The target was a STAS/SEC14 domain-containing protein from Alphaproteobacteria.

Target sequence, possibly a single domain: MSVELEFDEAAGFYVVRYLGEVDTDVIAQIIKGMRESEHYKTMLGAVWDFRSADLSSMTLSGMQSVWSSQSIQPSRTDLRVASVFSRVPDGLILHLWQSAAPSSVGMERRYFTDMGAARRWVAGSD

Starting nanobody binder, numbered sequentially along the chain: QVQLVESGGGLVQVGGSLRLSCVVSGSIENIYLLGWYRQAPGKRREMVADIFGGVAKNYAGSVKGRFTISRDNAKKTSYLQMNNVKPEDTGVYYCRLANGYDYWGQGTQVTVSS

Modelled complex:
């Protein structure tokens, strides 16, 4: 498993490239790290590139734990967070993504199969 | 109290290498971001590299491919490996640690000479 992170200065958002087996504790720590970054107050959101990720080990409880750890201090509600997959994920995986983020998160989240569409949506171009 | 102490700064020739260290002392839980910043004379402090969740590394464009951030949890130490240094890398380098609270070191001087 490896994770590459870049803040795209021109576009105004983070791009996270996740390669290999998904670890929800790693996802949680990266999200908290973004809150501490110098870009947090002005960024438009993030694009998570899961096209090379192995999602087979993800569980609902793992994702619920990620969101529980974030709900104590609500973050910006105007952020857009895109998740990009190589193909439309199985219904279970989509359910985990959508159901794990309770109302306390507050930001908009969408999934995509095209990086360009994801980047345009996070930037506010729909 | 949490304290960050940078070391490893000094004089280095253009094209050379230098390794900076940041030792974290005190009791601290859940390090979300650990980073290196620099300030050149007459310029604003800028991010050089940071690491999120201990694994996700991010670099300023001017240092990408030349600098590497890492950490050793057992030693509570962060490293910045500086390779192929350039005159524009001259400045005071600061370690930053964030976990909901923001901690900064005192800085270590790096001077790149021809």
């Amino acid at each position: 498993m490896s994770v590459e992170l870049e803040f795209d200065e021109a576009a105004g958002f983070y791009v996270v490239r996740y390669l290999g087996e998904v670890d929800t504790d790693v996802i949680a720590q990266i999200i908290k790290g973004m809150r501490e970054s110098e870009h947090y107050k002005t960024m438009l959101g993030a694009v998570w590139d899961f096209r090379s990720a192995d999602l087979s080990s993800m569980t609902l409880s793992g994702m619920q734990s990620v969101w529980s750890s974030q709900s104590i201090q609500p973050s910006r509600t105007d952020l857009r967070v895109a998740s990009v997959f190589s193909r439309v994920p199985d219904g279970l995986i989509l359910h985990l993504w959508q159901s794990a983020a309770p109302s306390s998160v507050g930001m908009e989240r969408r999934y995509f199969t095209d990086m360009g569409a994801a980047r345009r949506w996070v930037a506010g171009s729909d | 109290q949490v304290q960050l102490v940078e070391s490893g700064g000094g004089l280095v020739q253009v094209g050379g290498s230098l390794r900076l260290s940041c030792v974290v002392s005190g009791s601290i839980e859940n390090i979300y971001l650990l980073g290196w910043y620099r300030q050149a004379p007459g310029k604003r402090r800028e991010m050089v590299a940071d690491i999120f969740g201990g694994v996700a590394k991010n670099y300023a464009g001017s240092v990408k491919g030349r600098f590497t951030i890492s950490r050793d949890n057992a030693k509570k130490t962060s490293y910045l490996q500086m390779n192929n240094v350039k005159p524009e890398d001259t400045g005071v380098y600061y370690c930053r640690l964030a976990n909901g609270y923001d901690y900064w070191g005192q800085g270590t001087q790096v001077t790149v000479s021809s």

All structures and binding outcomes described here were computational predictions, with no experimental measurements behind them.

In the first trial, mutating the binder's Leu33 to Pro in CDR1 was predicted to weaken the interface. Leucine had rested against target Gly33, Glu36 and Ser37, at the end of a helix, whereas the variant had no reliable pose. Proline probably lost that reach and may have strained the backbone. The starting design remained the template.

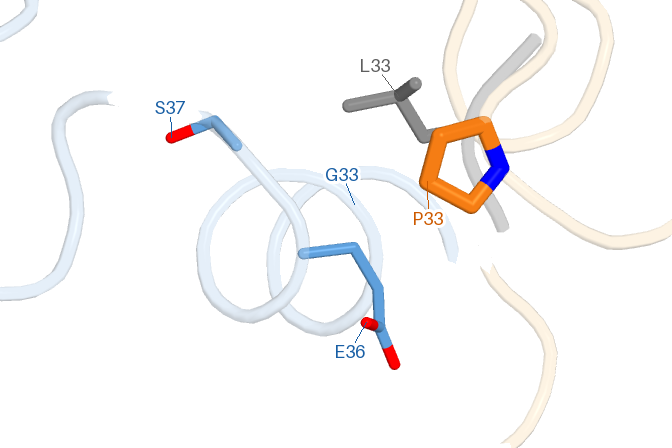
Leu33 to Pro, overlaid on the template pose near target Gly33, Glu36 and Ser37, with the old side chain gray, the new one orange and target residues blue. The close-ups each come from a single predicted structure, whose polar contacts are dashed; a bond that most other predictions lack is treated as absent in the text.

With Ala98 changed to Ser in CDR3, the binder was predicted to engage the target more readily. Serine kept alanine's contact with target Glu36 and added a hydrogen bond to it. This apparently outweighed the loss of the backbone hydrogen bond from binder Gly100 to Glu36 and the approach of the like-charged binder Asp102. Binder Ala56 also gained contact with target Leu5. Ser98 entered the template.

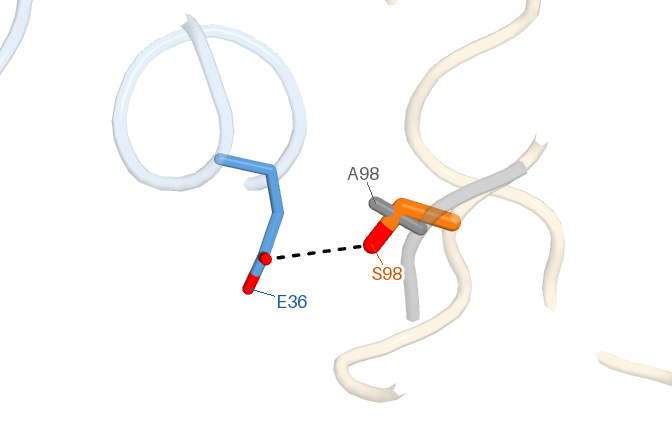
Ala98 to Ser beside target Glu36.

In silico, the affinity of the Tyr32 to Phe variant fell far below that of the template. This CDR1 tyrosine had lain against Gln29 and Lys32 of the target helix, and the variant could not be placed confidently. Only a hydroxyl was removed, and it had formed no evident hydrogen bond to the target, so the contacts did not explain the loss.

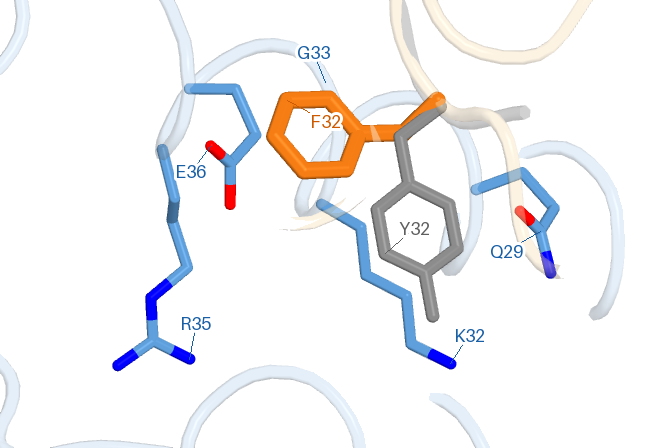
Tyr32 to Phe, overlaid on the template pose near target Gln29, Lys32, Gly33, Arg35 and Glu36.

Mutating Phe52 to Thr in CDR2 was predicted to reduce affinity sharply. The ring had occupied a largely hydrophobic patch between the target's strands (Leu5, Tyr14) and helix (Ile30, Gly33, Met34), extending to Ser37. No dependable pose remained, plausibly because a short, polar, β-branched side chain could not fill this space.

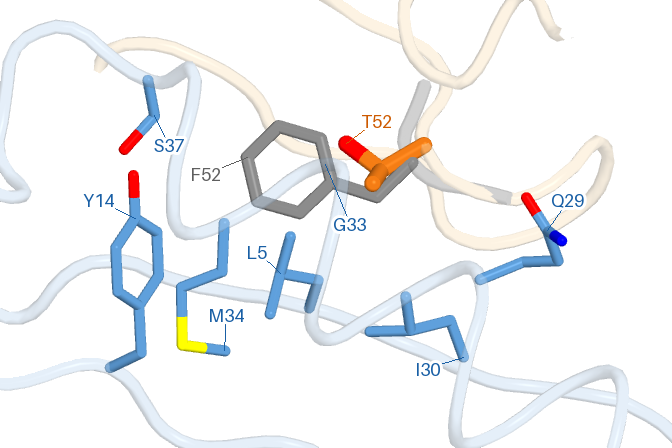
Phe52 to Thr, overlaid on the template pose near target Leu5, Tyr14, Ile30, Gly33 and Met34.

The binder was next altered from Ala56 to Phe, also in CDR2. Its modelled grip loosened greatly. Alanine had fitted against target Val3, Leu5 and Ile30, and the variant's position was uncertain. Although these neighbors were hydrophobic, they probably left too little room for a ring.

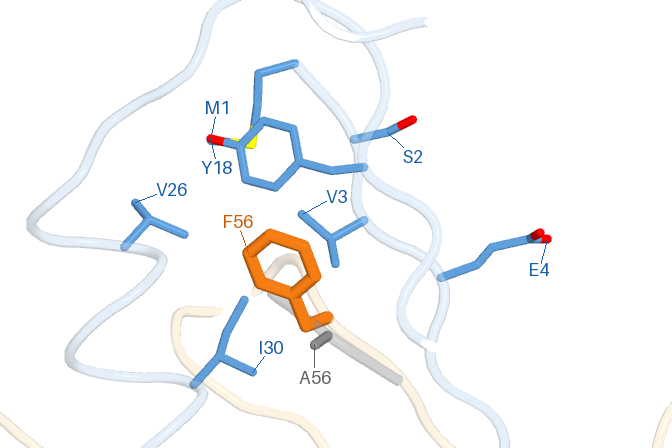
Ala56 to Phe, overlaid on the template pose near target Val3, Val26 and Ile30.

Taken alone, the Arg96 to His variant was expected to bind far less tightly than the template. The CDR3 arginine had donated a hydrogen bond to the backbone of target Glu36, and no convincing complex emerged without it. Histidine, shorter and mostly uncharged, probably could not reach that acceptor.

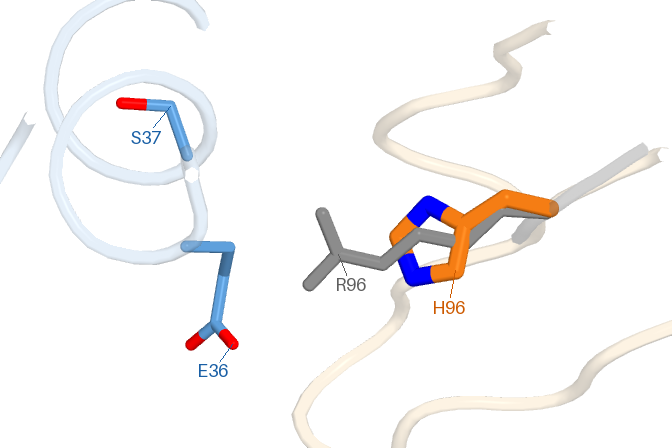
Arg96 to His, overlaid on the template pose near target Glu36 and Ser37.

Changing Phe52 to Ile weakened the predicted interface, though less severely than threonine had. The ring's contacts around target Leu5, Tyr14 and Met34 gave way to an uncertain pose. Isoleucine preserved hydrophobicity, but its branch next to the backbone may have suited the patch poorly.

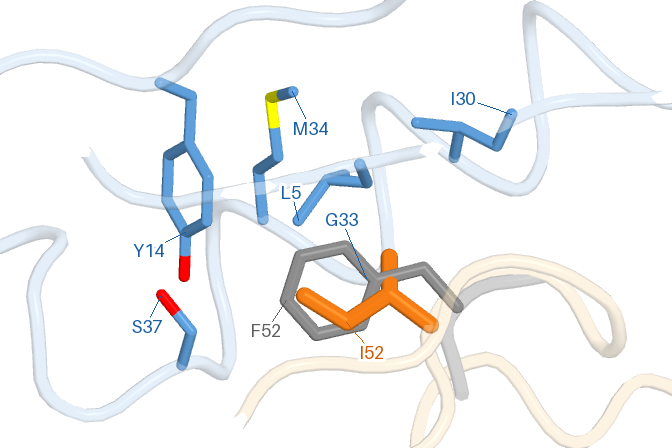
Phe52 to Ile near target Leu5, Tyr14, Ile30, Gly33, Met34 and Ser37.

With Ala56 changed to Ser, the binder was predicted to engage the target much less readily, and it had no reliable pose. A hydroxyl would be costly to bury against target Val3, Leu5 and Ile30, whose side chains offer no hydrogen-bonding partner. Together with the phenylalanine result, this suggested a site for a small, nonpolar residue.

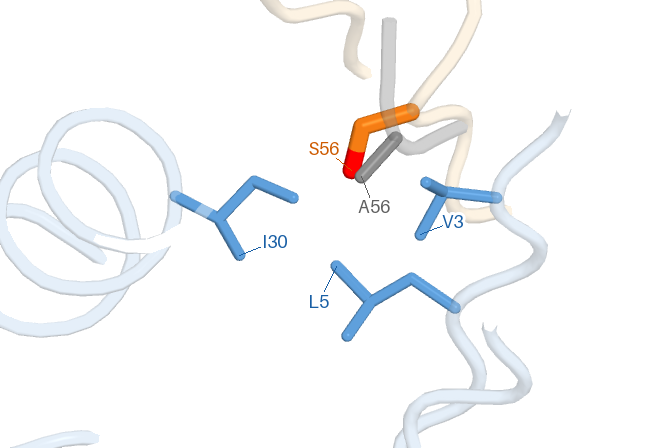
Ala56 to Ser, overlaid on the template pose near target Val3, Leu5 and Ile30.

For the Tyr32 to Asp variant, computed affinity declined steeply. Tyrosine's packing against target Gln29 and Lys32 was replaced by no dependable arrangement. Aspartate might have paired with that lysine, but it offered little nonpolar surface and may have been repelled by nearby target Glu36.

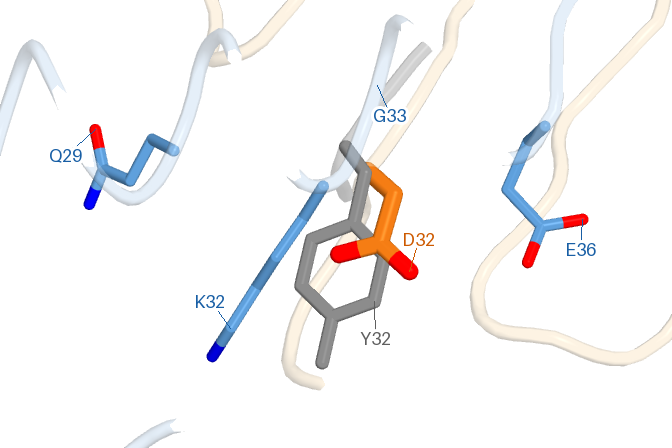
Tyr32 to Asp near target Gln29, Lys32, Gly33 and Glu36.

Incorporating Tyr101 to Asn in CDR3 was predicted to lower affinity greatly, and the variant could not be placed confidently. The tyrosine had made no consistent contact with the target, so the interface offered no explanation. It may have supported the conformation of the loop facing target Glu36.

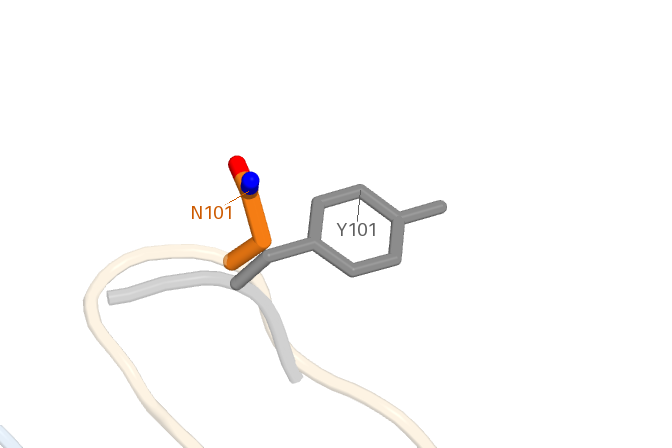
Tyr101 to Asn, with no target residue close enough to draw.

The binder was then altered from Phe52 to Leu. Its predicted grip tightened. Leucine retained contact with target Leu5, Tyr14, Ile30, Gly33 and Met34, giving up only Ser37. Aromaticity was therefore dispensable, and the contrast with isoleucine and threonine suggested that the patch preferred a hydrophobic side chain without β-branching. Leu52 joined Ser98 in the template.

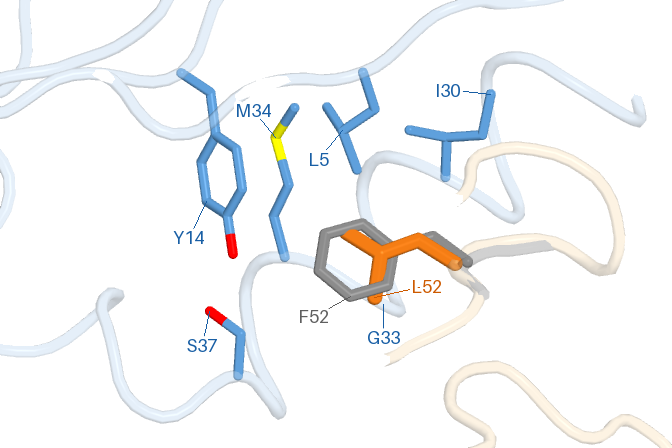
Phe52 to Leu near target Leu5, Tyr14, Ile30, Gly33, Met34 and Ser37.

On its own, the Leu33 to Val mutation was expected to make binding far weaker. In this template leucine had touched target Glu36 and Ser37, whereas the valine variant lacked a credible pose. As with proline, a more compact side chain probably fell short of the end of the helix.

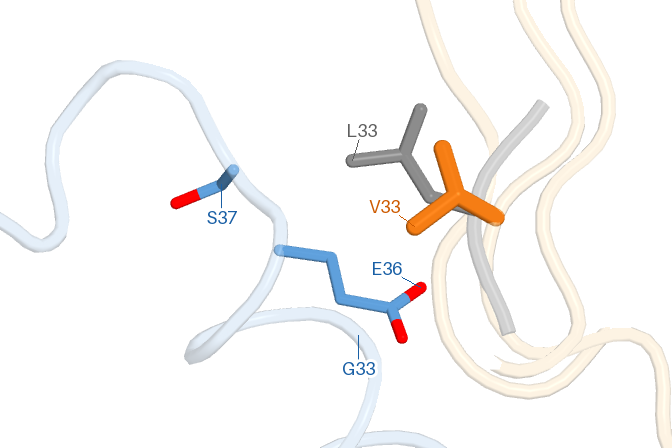
Leu33 to Val near target Gly33, Glu36 and Ser37.

Modelling indicated that Asn58 to Leu, in CDR2, greatly strengthened the interface. Asparagine had touched target Leu5 and formed a hydrogen bond to the backbone of Phe7. Leucine gave up that bond but lay across Leu5, Glu6, Phe7 and Tyr14 on the target's strands. The salt bridge between binder framework Lys64 and target Glu6 also disappeared, so broader nonpolar burial appeared to be worth more than these polar interactions. Leu58 was carried forward.

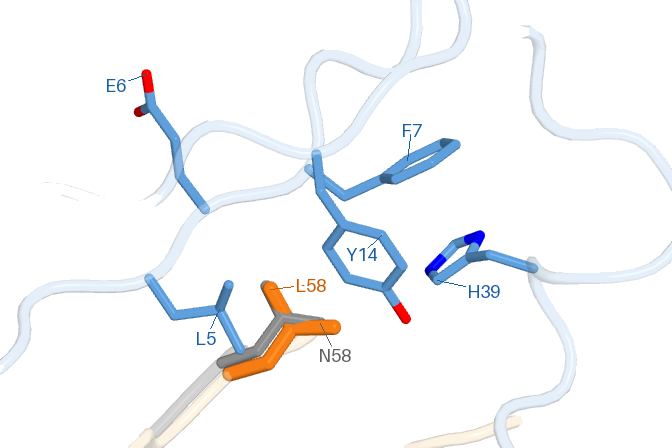
Asn58 to Leu near target Leu5, Glu6, Phe7, Tyr14 and His39.

With Lys57 changed to Ile in CDR2, the binder was predicted to engage the target about as before. Both side chains only grazed target Leu5, so the added hydrophobicity probably had little to act on. Neighboring binder Leu58 lost its contact with target Tyr14, and the mutation was not retained.

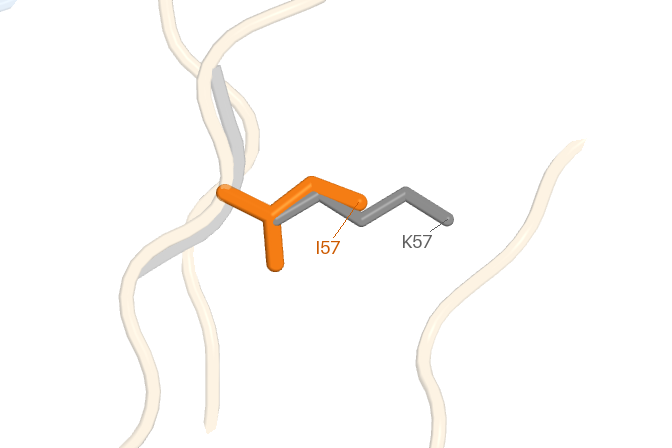
Lys57 to Ile, with no target residue close enough to draw.

In silico, the affinity of the Leu58 to Phe variant dropped far below that of the template. Leucine's fit against target Leu5, Glu6, Phe7 and Tyr14 gave way to an unresolved pose. The larger, rigid ring probably could not be accommodated, suggesting that shape mattered here as well as hydrophobicity.

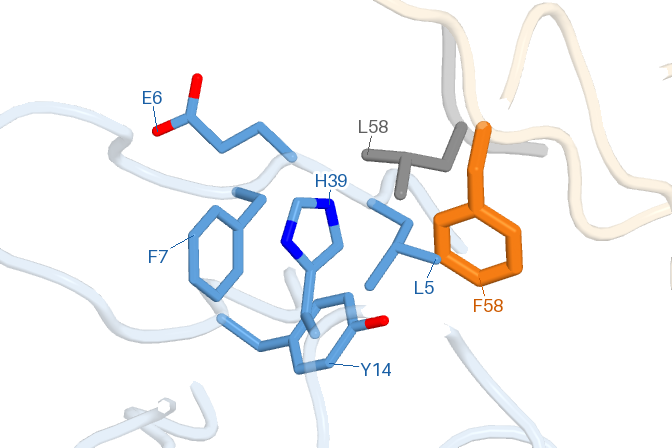
Leu58 to Phe, overlaid on the template pose near target Leu5, Glu6, Phe7, Tyr14 and His39.

Introducing Tyr32 to Val was predicted to leave affinity essentially unaltered. Tyrosine had contacted target Gln29, Lys32 and Glu36, while valine settled against Lys32 and Gly33. Neither ring nor hydroxyl was thus essential in this template. The contacts did not explain why valine was tolerated when phenylalanine was not, although Leu52 and Leu58, absent from that earlier trial, may have made the interface more forgiving. Tyr32 was kept.

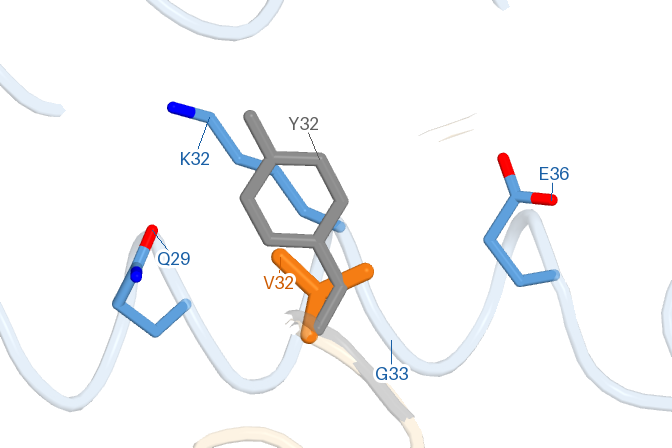
Tyr32 to Val near target Gln29, Lys32, Gly33 and Glu36.

The binder was altered from Glu29 to Asp in CDR1. Its modelled grip stayed much as it was. Neither residue made lasting contact with the target, and the charge was conserved, which probably accounted for the indifference. The template was unchanged.

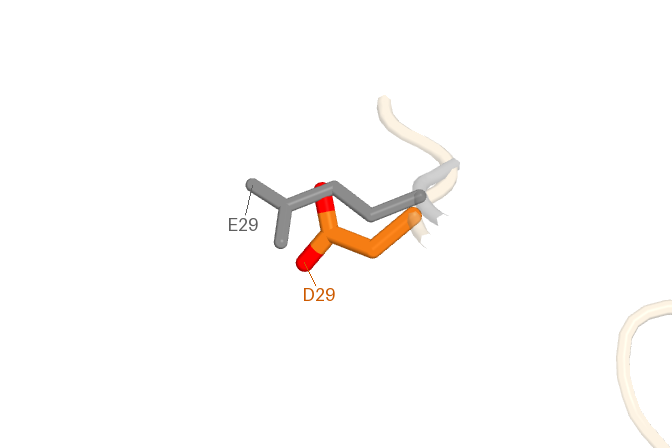
Glu29 to Asp, with no target residue close enough to draw.

The best design combined Ala98 to Ser, Phe52 to Leu and Asn58 to Leu. It had a confidently modelled interface and was predicted to bind far better than the starting nanobody.

Final sequence: QVQLVESGGGLVQVGGSLRLSCVVSGSIENIYLLGWYRQAPGKRREMVADILGGVAKLYAGSVKGRFTISRDNAKKTSYLQMNNVKPEDTGVYYCRLSNGYDYWGQGTQVTVSS

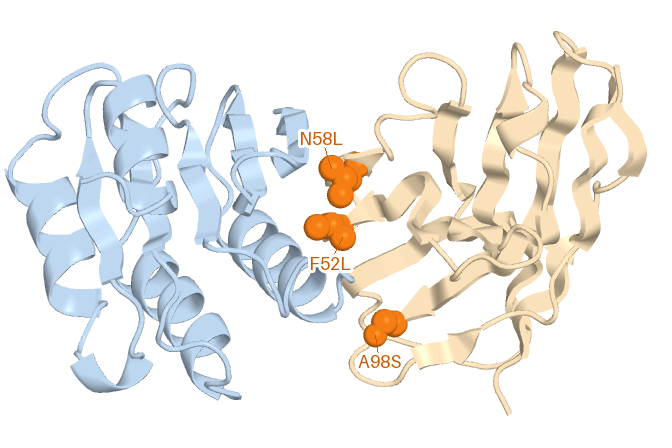
The final complex, with the target pale blue, the binder pale orange and side chains differing from the start shown as orange spheres.

Overall, the predictions favored a binder that covered the target's hydrophobic patch between strands and helix with closely fitted aliphatic side chains from CDR2. Leucine was preferred at binder position 52, against target Leu5, Tyr14, Gly33 and Met34, and at position 58, along target Leu5 to Phe7 and Tyr14. Position 56 suited the small, nonpolar alanine, beside binder Val55, which covered target Val3 and Ile30. At the end of the helix, the predictions favored hydrogen-bond donors for target Glu36, namely binder Ser98 and the long Arg96, with binder Leu33 packed alongside and framework Tyr37 against target Glu38. Binder position 32 accepted tyrosine or, in the improved template, valine.

The predictions argued against β-branched residues at binder position 52, rings at 56 or 58, a hydroxyl at 56, shorter side chains at 33 or 96, and phenylalanine or aspartate at 32. They also favored keeping binder Tyr101 despite its lack of steady target contact, while the mutations tried at the peripheral positions 29 and 57 offered no gain.